# Stepwise mutations of a nanobody against a cystatin domain-containing protein

Target, a cystatin domain-containing protein: MMVGGWKIADIGACELPQKIAAGFKEAFNGMVGAKYIPVLYCGYQIVRGTNHAVICKLTQEGNNEMEHIAKVILSEDLDGKFQIIKIEIIL

Starting nanobody (both chains numbered sequentially): EVQLVESGGGLVQPGRSLTLSCAASGFTLSGASVGWYRQAPGKQRELVAAIIRDVTMYADSVKGRFTISRDNAKNSIYLQMNSLRPEDTALYYCARNREGTIDIDEAVWGQGTQVTVSS

Folding the sequences together gives this model.
């Protein structure tokens, strides 16, 4: 049992687990002005709850020419509530 | 040496406007990711508005009422707050991250400015 270390998720190519997709949507539901499309679940880190690493497409609403690929870290607390804790544009 | 200083908070009536300012010293804001966060009593700090690269985002609760902006010449960021409501009452913080990143653990934070919306 590992605490605080990151682990690679047990996923196939381009898989996005339903729990992660729902949590991503929940975490971004309160944010507007930009569009977020989750693409790939990468892994997780056990802390008090769980942090999840997800690759997404990020665009400015109303301007499809402003597109990026970003790494998002989501926090899932012990009650299963998801929040955004990091966004890093990689492209 | 390196700091962000917020100003412009205060006590206002519902429906009024305030402009918050955040001045950086010891480093430049040009190219950086910038944001405004707020923390109400008994609640977690939440993102209100951010600029990351060419993308601007807002909390849904402030949609259409708040506008984040940056003035690189003055090394400052602003939050224009219109149609203020009692639920906007909070301590407001500005934050700076390296270009292309929003990360609360890596951010440079200001000390905060209080906004109180009450009759």
């Amino acid at each position: 049992m590992m605490v605080g270390g990151w682990k690679i998720a047990d996923i196939g190519a381009c898989e996005l687990p339903q729990k992660i997709a729902a949590g991503f949507k929940e975490a971004f539901n309160g944010m507007v002005g930009a569009k977020y499309i989750p693409v790939l679940y990468c892994g997780y880190q056990i802390v008090r709850g769980t942090n999840h690493a997800v690759i997404c497409k990020l665009t400015q609403e109303g301007n499809n020419e402003m597109e990026h690929i970003a790494k998002v870290i989501l926090s899932e607390d012990l009650d299963g509530k998801f929040q955004i804790i990091k966004i890093e544009i990689i492209l | 040496e390196v700091q962000l200083v917020e100003s412009g908070g205060g006590l206002v009536q519902p429906g009024r406007s305030l402009t918050l300012s955040c001045a950086a010293s010891g480093f430049t804001l040009s190219g950086a990711s910038v944001g405004w966060y707020r923390q109400a009593p008994g609640k977690q700090r939440e993102l209100v508005a951010a600029i990351i690269r060419d993308v601007t985002m807002y909390a849904d609760s402030v949609k259409g009422r708040f506008t984040i902006s940056r003035d690189n010449a003055k090394n400052s960021i602003y939050l224009q707050m219109n149609s203020l409501r009692p639920e906007d009452t909070a301590l407001y913080y500005c934050a700076r991250n390296r270009e292309g990143t929003i990360d609360i653990d890596e951010a440079v934070w200001g000390q905060g400015t209080q906004v109180t919306v009450s009759s």

All structures and binding effects here were model predictions, and experiments might show something different.

## Step 1: p.Asp103Leu

Mutation: p.Asp103Leu | predicted binding: weakened relative to the starting nanobody.

In the binder's CDR3, Asp103 had rested against Lys86, on a target strand, and formed a salt bridge with it. With leucine, the complex could not be modelled reliably. Presumably leucine gave up the charge pairing and offered too little in exchange. The starting design remained the template, the best design so far and the basis for the next mutation.

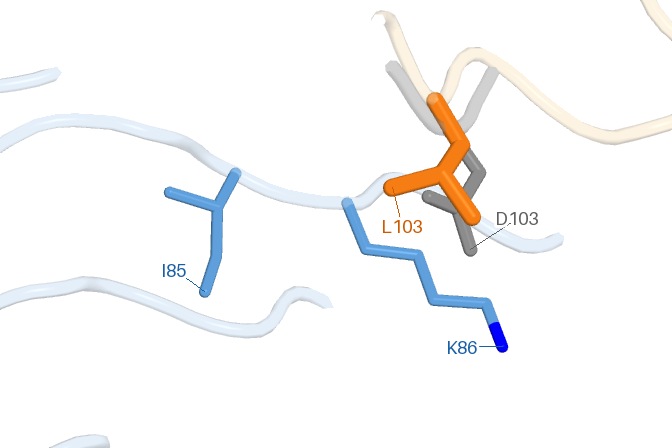
Mutation p.Asp103Leu beside target Ile85 and Lys86, with the old side chain gray, the new one orange and target residues blue. Here and below, any dashes link polar atoms that lie close in one sampled model; a bond that most other predictions lack is treated as absent in the text.

## Step 2: p.Ala59Leu

It would seem that p.Ala59Leu left predicted affinity about where it was. Ala59, in CDR2, had only grazed target loop residues Gly30, Met31 and Val32, and the larger leucine engaged them no better. Binder Asp54 gained packing against target His68, without evident benefit. The template was kept.

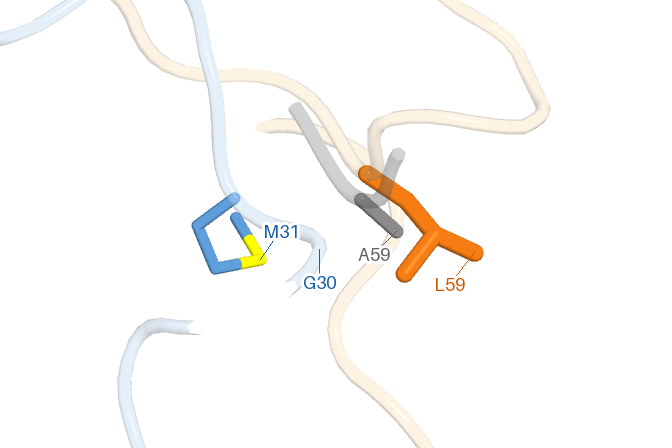
Mutation p.Ala59Leu with target Gly30 and Met31.

## Step 3: p.Thr101Val

Here is what p.Thr101Val did to this binder: it raised predicted affinity. Thr101, in CDR3, had made only glancing contact with target Lys86, Ile87 and Glu88, whereas valine packed against Glu88. Valine has threonine's branched shape with a methyl in place of the hydroxyl, which probably suited the nonpolar stem of the glutamate. This variant became the template.

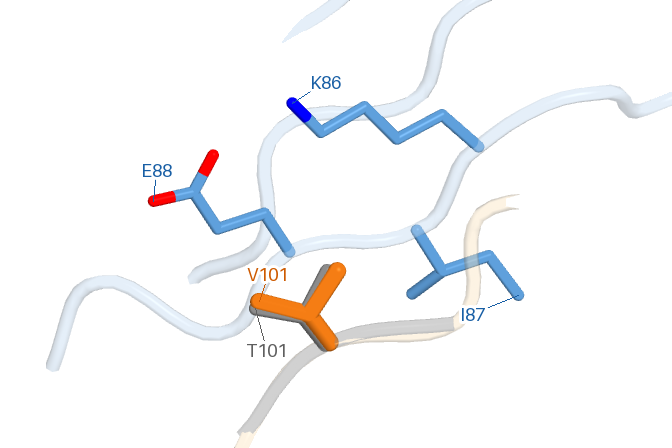
Mutation p.Thr101Val with target Lys86, Ile87 and Glu88.

## Step 4: p.Tyr58Phe + p.Asp103Trp

It seemed that p.Tyr58Phe + p.Asp103Trp, when placed in the template, favored modelled binding. In CDR2, Phe58 retained the main-chain hydrogen bond to target Val32. In CDR3, Trp103 lay against target Ile85 and Lys86. The salt bridges from binder Asp103 and Glu106 to that lysine disappeared, as did packing between binder Met57 and target Ile87.

Those salt bridges were evidently dispensable. A broad aromatic ring may have covered the lysine's hydrocarbon chain better than leucine could, although neither mutation was tested alone. Both were carried forward.

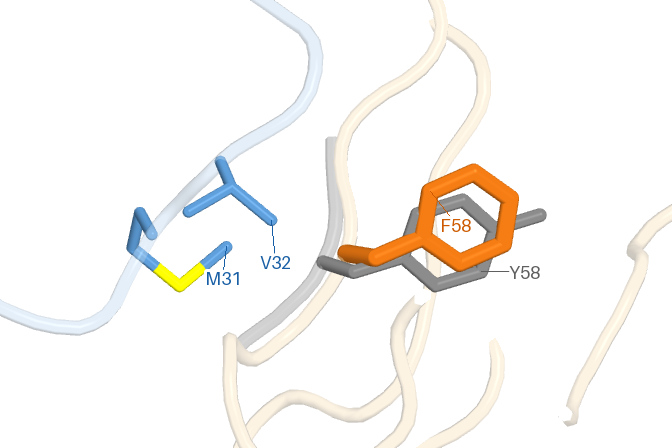
Mutation p.Tyr58Phe with target Met31 and Val32.

## Step 5: p.Asp54Ser + p.Phe58Val

Following p.Asp54Ser + p.Phe58Val, the binder was expected to hold the target less tightly. Asp54, in CDR2, had packed against target Met66 and hydrogen-bonded to target His68; the shorter serine merely brushed target Gln60 and Met66. Binder Val58 preserved the backbone bond to target Val32, but its neighbor Met57 lost its packing against target Met31. Losing the aspartate's contacts was a plausible cause, though the two effects could not be separated. Neither mutation was kept.

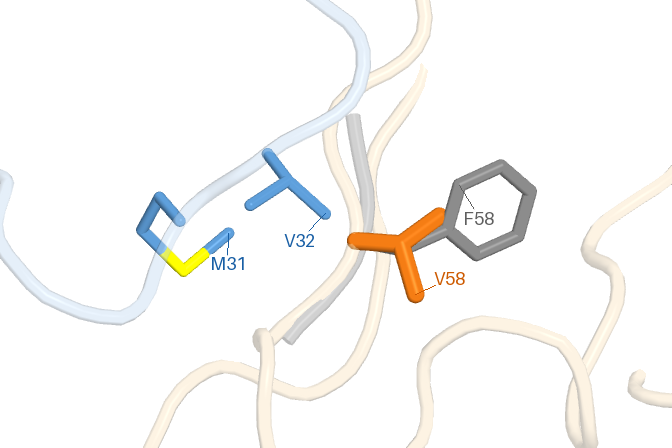
Mutation p.Phe58Val with target Met31 and Val32.

## Step 6: p.Val101Tyr

Benchmarked against the template, the p.Val101Tyr variant ranked far lower for predicted binding. Tyrosine kept valine's contact with target Glu88 and added both packing and a hydrogen bond with target Lys86. Binder Arg98 also no longer sat near that like-charged lysine. These apparently helpful changes did not explain the large drop, and Val101 stayed.

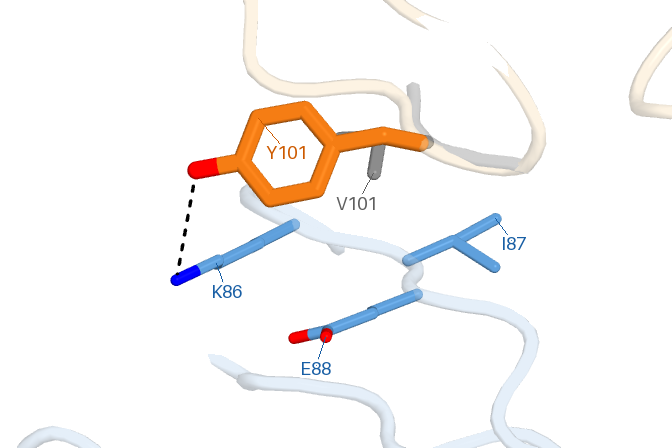
Mutation p.Val101Tyr with target Lys86, Ile87 and Glu88.

## Step 7: p.Met57Val

Mutation: p.Met57Val | predicted binding: weakened relative to the template.

Both side chains at this CDR2 position packed against target Met31, so the contacts gave no clear reason. Short, branched valine may have lacked the reach and flexibility to fit the site as well. The template was unchanged.

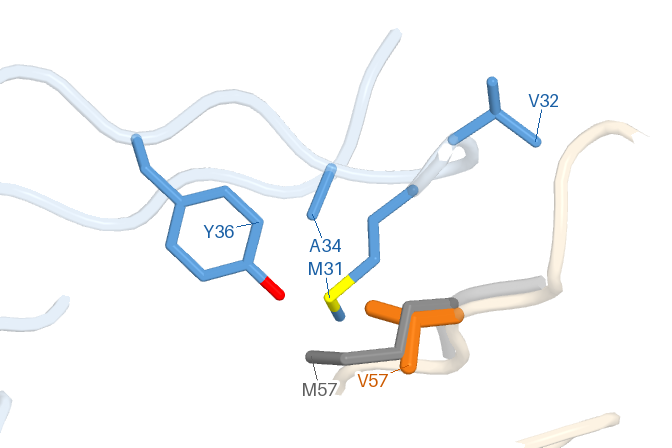
Mutation p.Met57Val with target Met31, Val32, Ala34 and Tyr36.

## Step 8: p.Gly100Arg + p.Ile104Phe

It would seem that p.Gly100Arg + p.Ile104Phe left computed affinity much lower. In CDR3, Arg100 kept glycine's backbone bond to target Ile89 and added packing there. Binder Ile104 had scarcely reached target Ile85, while Phe104 formed a backbone bond with it and nestled against target Met31, Ile84, Ile85 and Ile87.

The richer contacts did not account for the loss. Replacing flexible glycine or adding a bulky ring might have strained the loop, but neither was isolated. Both were discarded.

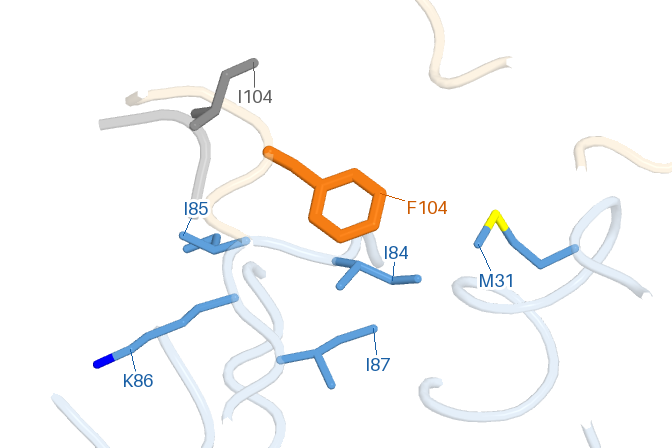
Mutation p.Ile104Phe with target Met31 and Ile84 through Ile87.

## Step 9: p.Phe58Gly

Here is what p.Phe58Gly did: it kept predicted affinity about the same. Even without a side chain, binder residue 58 maintained its main-chain bond to target Val32, suggesting that its backbone mattered more than its ring. Binder Met57 gained contact with target Tyr36, while framework Leu47 lost contact with target Met31. The template retained Phe58.

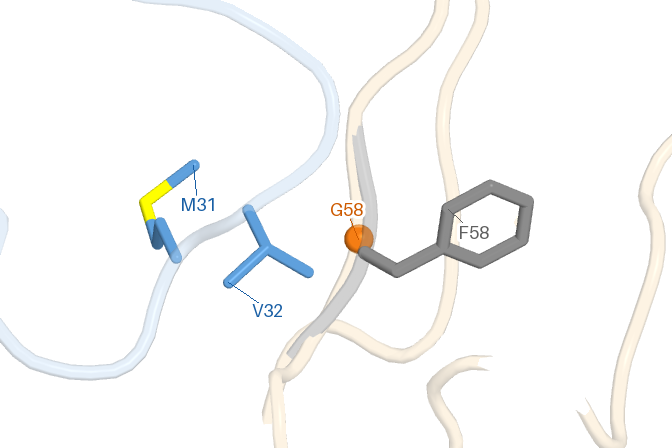
Mutation p.Phe58Gly with target Met31 and Val32.

## Step 10: p.Met57Gln

Placed in the template, p.Met57Gln seemed favorable to predicted binding. Glutamine preserved the packing against target Met31 and added a hydrogen bond to Tyr36, on a target strand. Binder Val55 also gained contact with target Ala34, while binder Leu47 lost its contact with target Met31. Glutamine probably fitted because it combined methionine's reach, which valine lacked, with an amide able to pair with the tyrosine hydroxyl. This variant became the template.

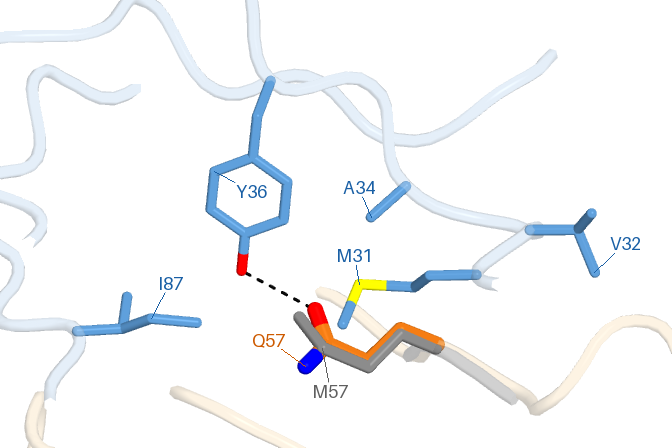
Mutation p.Met57Gln with target Met31, Val32, Ala34, Tyr36 and Ile87.

## Step 11: p.Val101Ala

Following p.Val101Ala, the nanobody was predicted to bind less tightly. Valine's packing against target Glu88 dwindled to a light touch on Ile87 and Glu88. A new salt bridge from binder Arg98 to target Glu88 did not compensate, nor did contact between binder Val55 and target Gln60. Together with the threonine and tyrosine results, this suggested a preference for a medium-sized nonpolar side chain. Val101 was retained.

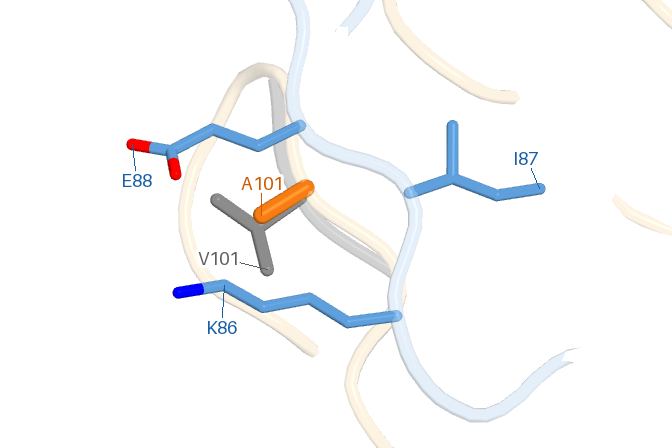
Mutation p.Val101Ala with target Lys86, Ile87 and Glu88.

## Step 12: p.Val55Tyr

Benchmarked against the template, p.Val55Tyr ranked about equally for modelled binding. Val55, in CDR2, had rested on target Ala34 and Leu58. Tyrosine spread across target Leu58 to Gln60, Met66 to His68, and Ile89, hydrogen-bonding to the target backbone and the His68 side chain. Binder Asp54, however, lost its own bond to that histidine, which may have offset the gains. The template stayed as it was.

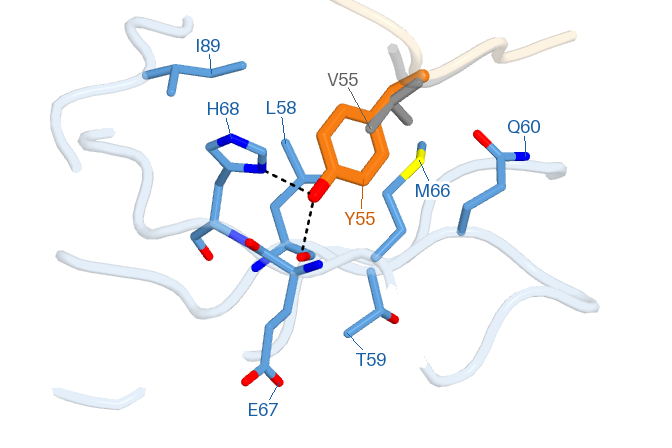
Mutation p.Val55Tyr with target Leu58 through Gln60, Met66 through His68, and Ile89.

## Step 13: p.Ile52Asn + p.Trp103Tyr

Mutations: p.Ile52Asn + p.Trp103Tyr | predicted binding: greatly weakened relative to the template.

Ile52, in CDR2, had packed against target Ile89, and Trp103, in CDR3, against target Lys86. No dependable binding arrangement emerged for the variant. Polar asparagine could have spoiled the hydrophobic contact, but this step alone could not assign the loss. The pair was dropped.

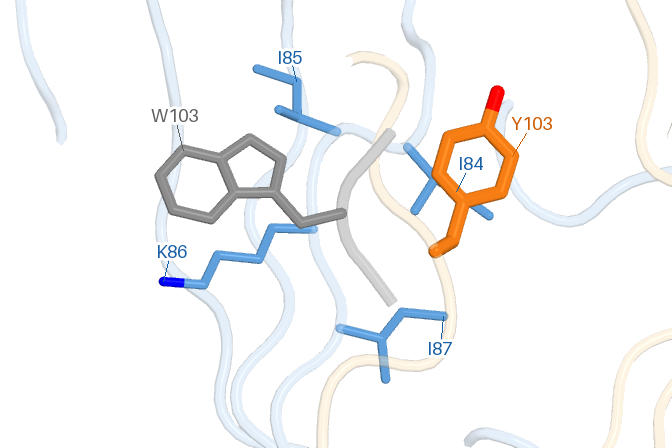
Mutation p.Trp103Tyr laid onto the template's pose, with target Ile84 through Ile87.

## Step 14: p.Ile52Lys

It would seem that p.Ile52Lys left predicted affinity far lower. The binder again could not be placed with confidence, so its new contacts were unknown. Burying a charge where isoleucine had met the nonpolar target Ile89 would likely have been costly. The template kept Ile52.

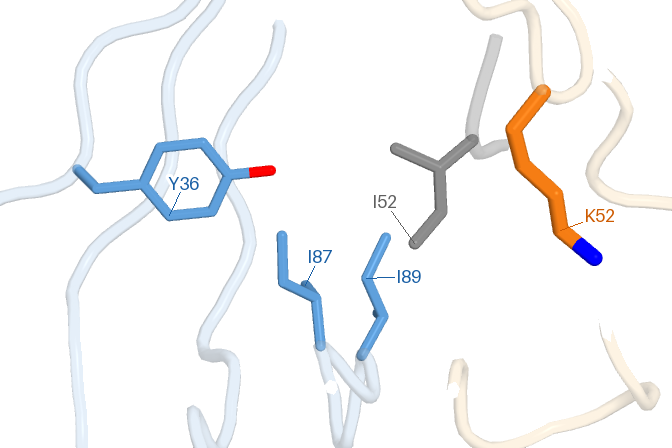
Mutation p.Ile52Lys laid onto the template's pose, with target Tyr36, Ile87 and Ile89.

## Step 15: p.Ile52Tyr + p.Trp103Tyr

Here is what p.Ile52Tyr + p.Trp103Tyr did: it sharply lowered computed affinity. Binder Tyr52 still met target Ile89, but binder residue 103 shifted from target Lys86 to Ile84. Among other rearrangements, binder Val55 left target Ala34 and binder Lys63 gained a salt bridge to target Glu61. A bulky ring at position 52 may have displaced the binder, though the pair left that uncertain. Neither mutation was adopted.

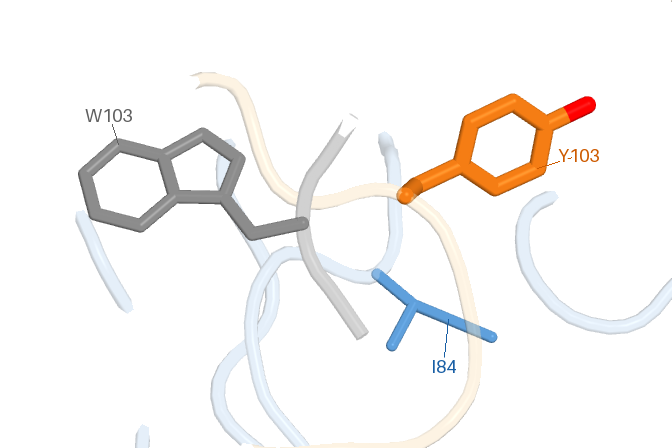
Mutation p.Trp103Tyr near target Ile84, with the old binder laid onto the new pose.

## Step 16: p.Gln57Trp + p.Val101Trp

In the template, p.Gln57Trp + p.Val101Trp seemed strongly unfavorable to predicted binding. Binder Gln57 had engaged target Met31 and Tyr36, and binder Val101 target Glu88; the double mutant yielded no trustworthy complex. Excess bulk at either site was a possible cause, consistent with the earlier tyrosine at position 101. The template was kept.

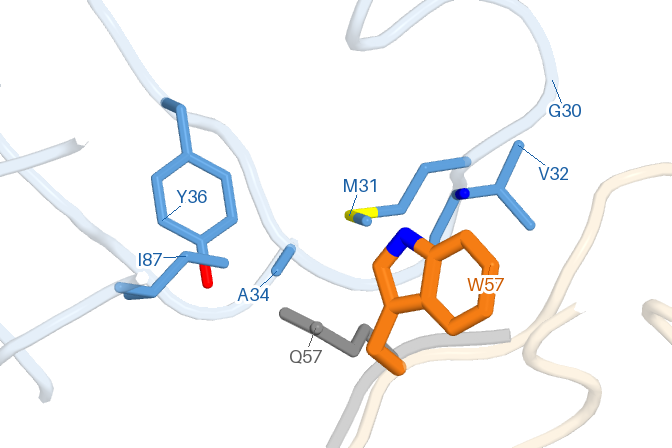
Mutation p.Gln57Trp laid onto the template's pose, with target Gly30 through Val32, Ala34, Tyr36 and Ile87.

## Step 17: p.Trp103Tyr

Following p.Trp103Tyr, the nanobody was expected to bind about as tightly as the template. Tyrosine lay against target Lys86 as tryptophan had, suggesting that either ring could serve. This also pointed to the replacement of binder Ile52 as the main liability in steps 13 and 15. Trp103 was retained.

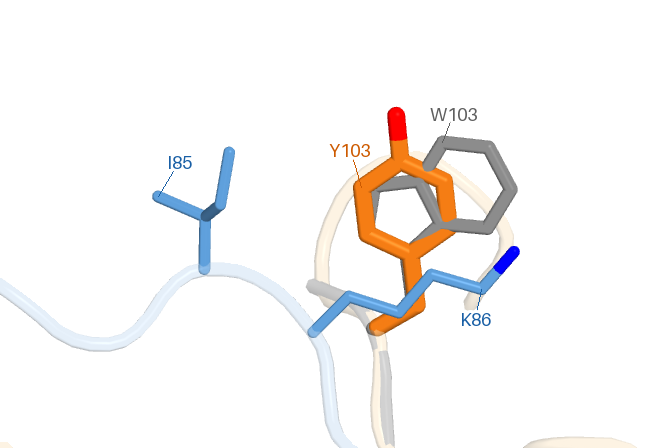
Mutation p.Trp103Tyr with target Ile85 and Lys86.

## Resulting design: p.Met57Gln + p.Tyr58Phe + p.Thr101Val + p.Asp103Trp

The best design was the template from step 10: EVQLVESGGGLVQPGRSLTLSCAASGFTLSGASVGWYRQAPGKQRELVAAIIRDVTQFADSVKGRFTISRDNAKNSIYLQMNSLRPEDTALYYCARNREGVIWIDEAVWGQGTQVTVSS

Its predicted binding was far better than the starting nanobody's, and its interface was modelled with confidence.

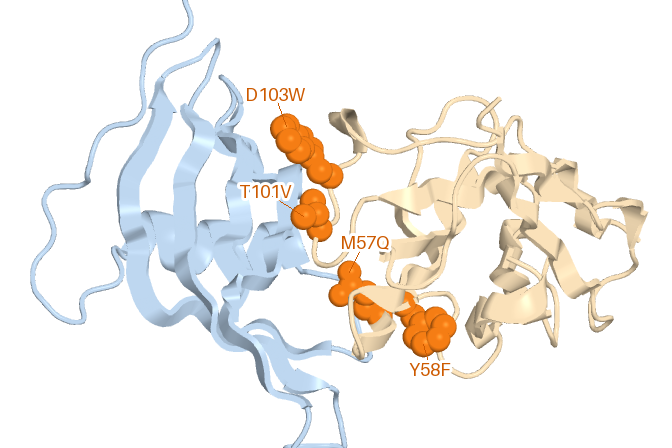
The whole final complex, with the target pale blue, the binder pale orange and side chains that differ from the start as orange spheres.

## What the predictions favored

The modelled interface rested largely on two sets of backbone hydrogen bonds. Binder Phe58 and Asp60 paired with target loop residues Val32 and Gly30, while binder Gly100 and Ile102 paired with target strand residues Ile89 and Ile87.

In CDR2, the predictions favored a branched hydrophobic isoleucine at 52 against target Ile89, and a slender, polar-tipped glutamine at 57 reaching target Met31 and Tyr36. Asp54 appeared worth keeping for its bond to target His68, although it was never changed alone. Position 55 accepted valine or tyrosine, and position 58 tolerated losing its ring. In CDR3, they favored compact, nonpolar valine at 101 against target Glu88, and accepted either tryptophan or tyrosine at 103 over target Lys86, with no need for a salt bridge.

The predictions argued against polar, charged or aromatic replacements at binder position 52, valine at 57, alanine or tyrosine at 101, and leucine at 103. They also disfavored paired tryptophans at 57 and 101, and Arg100 combined with Phe104. Side chains matched to their sites in size and polarity appeared to matter more than added contacts.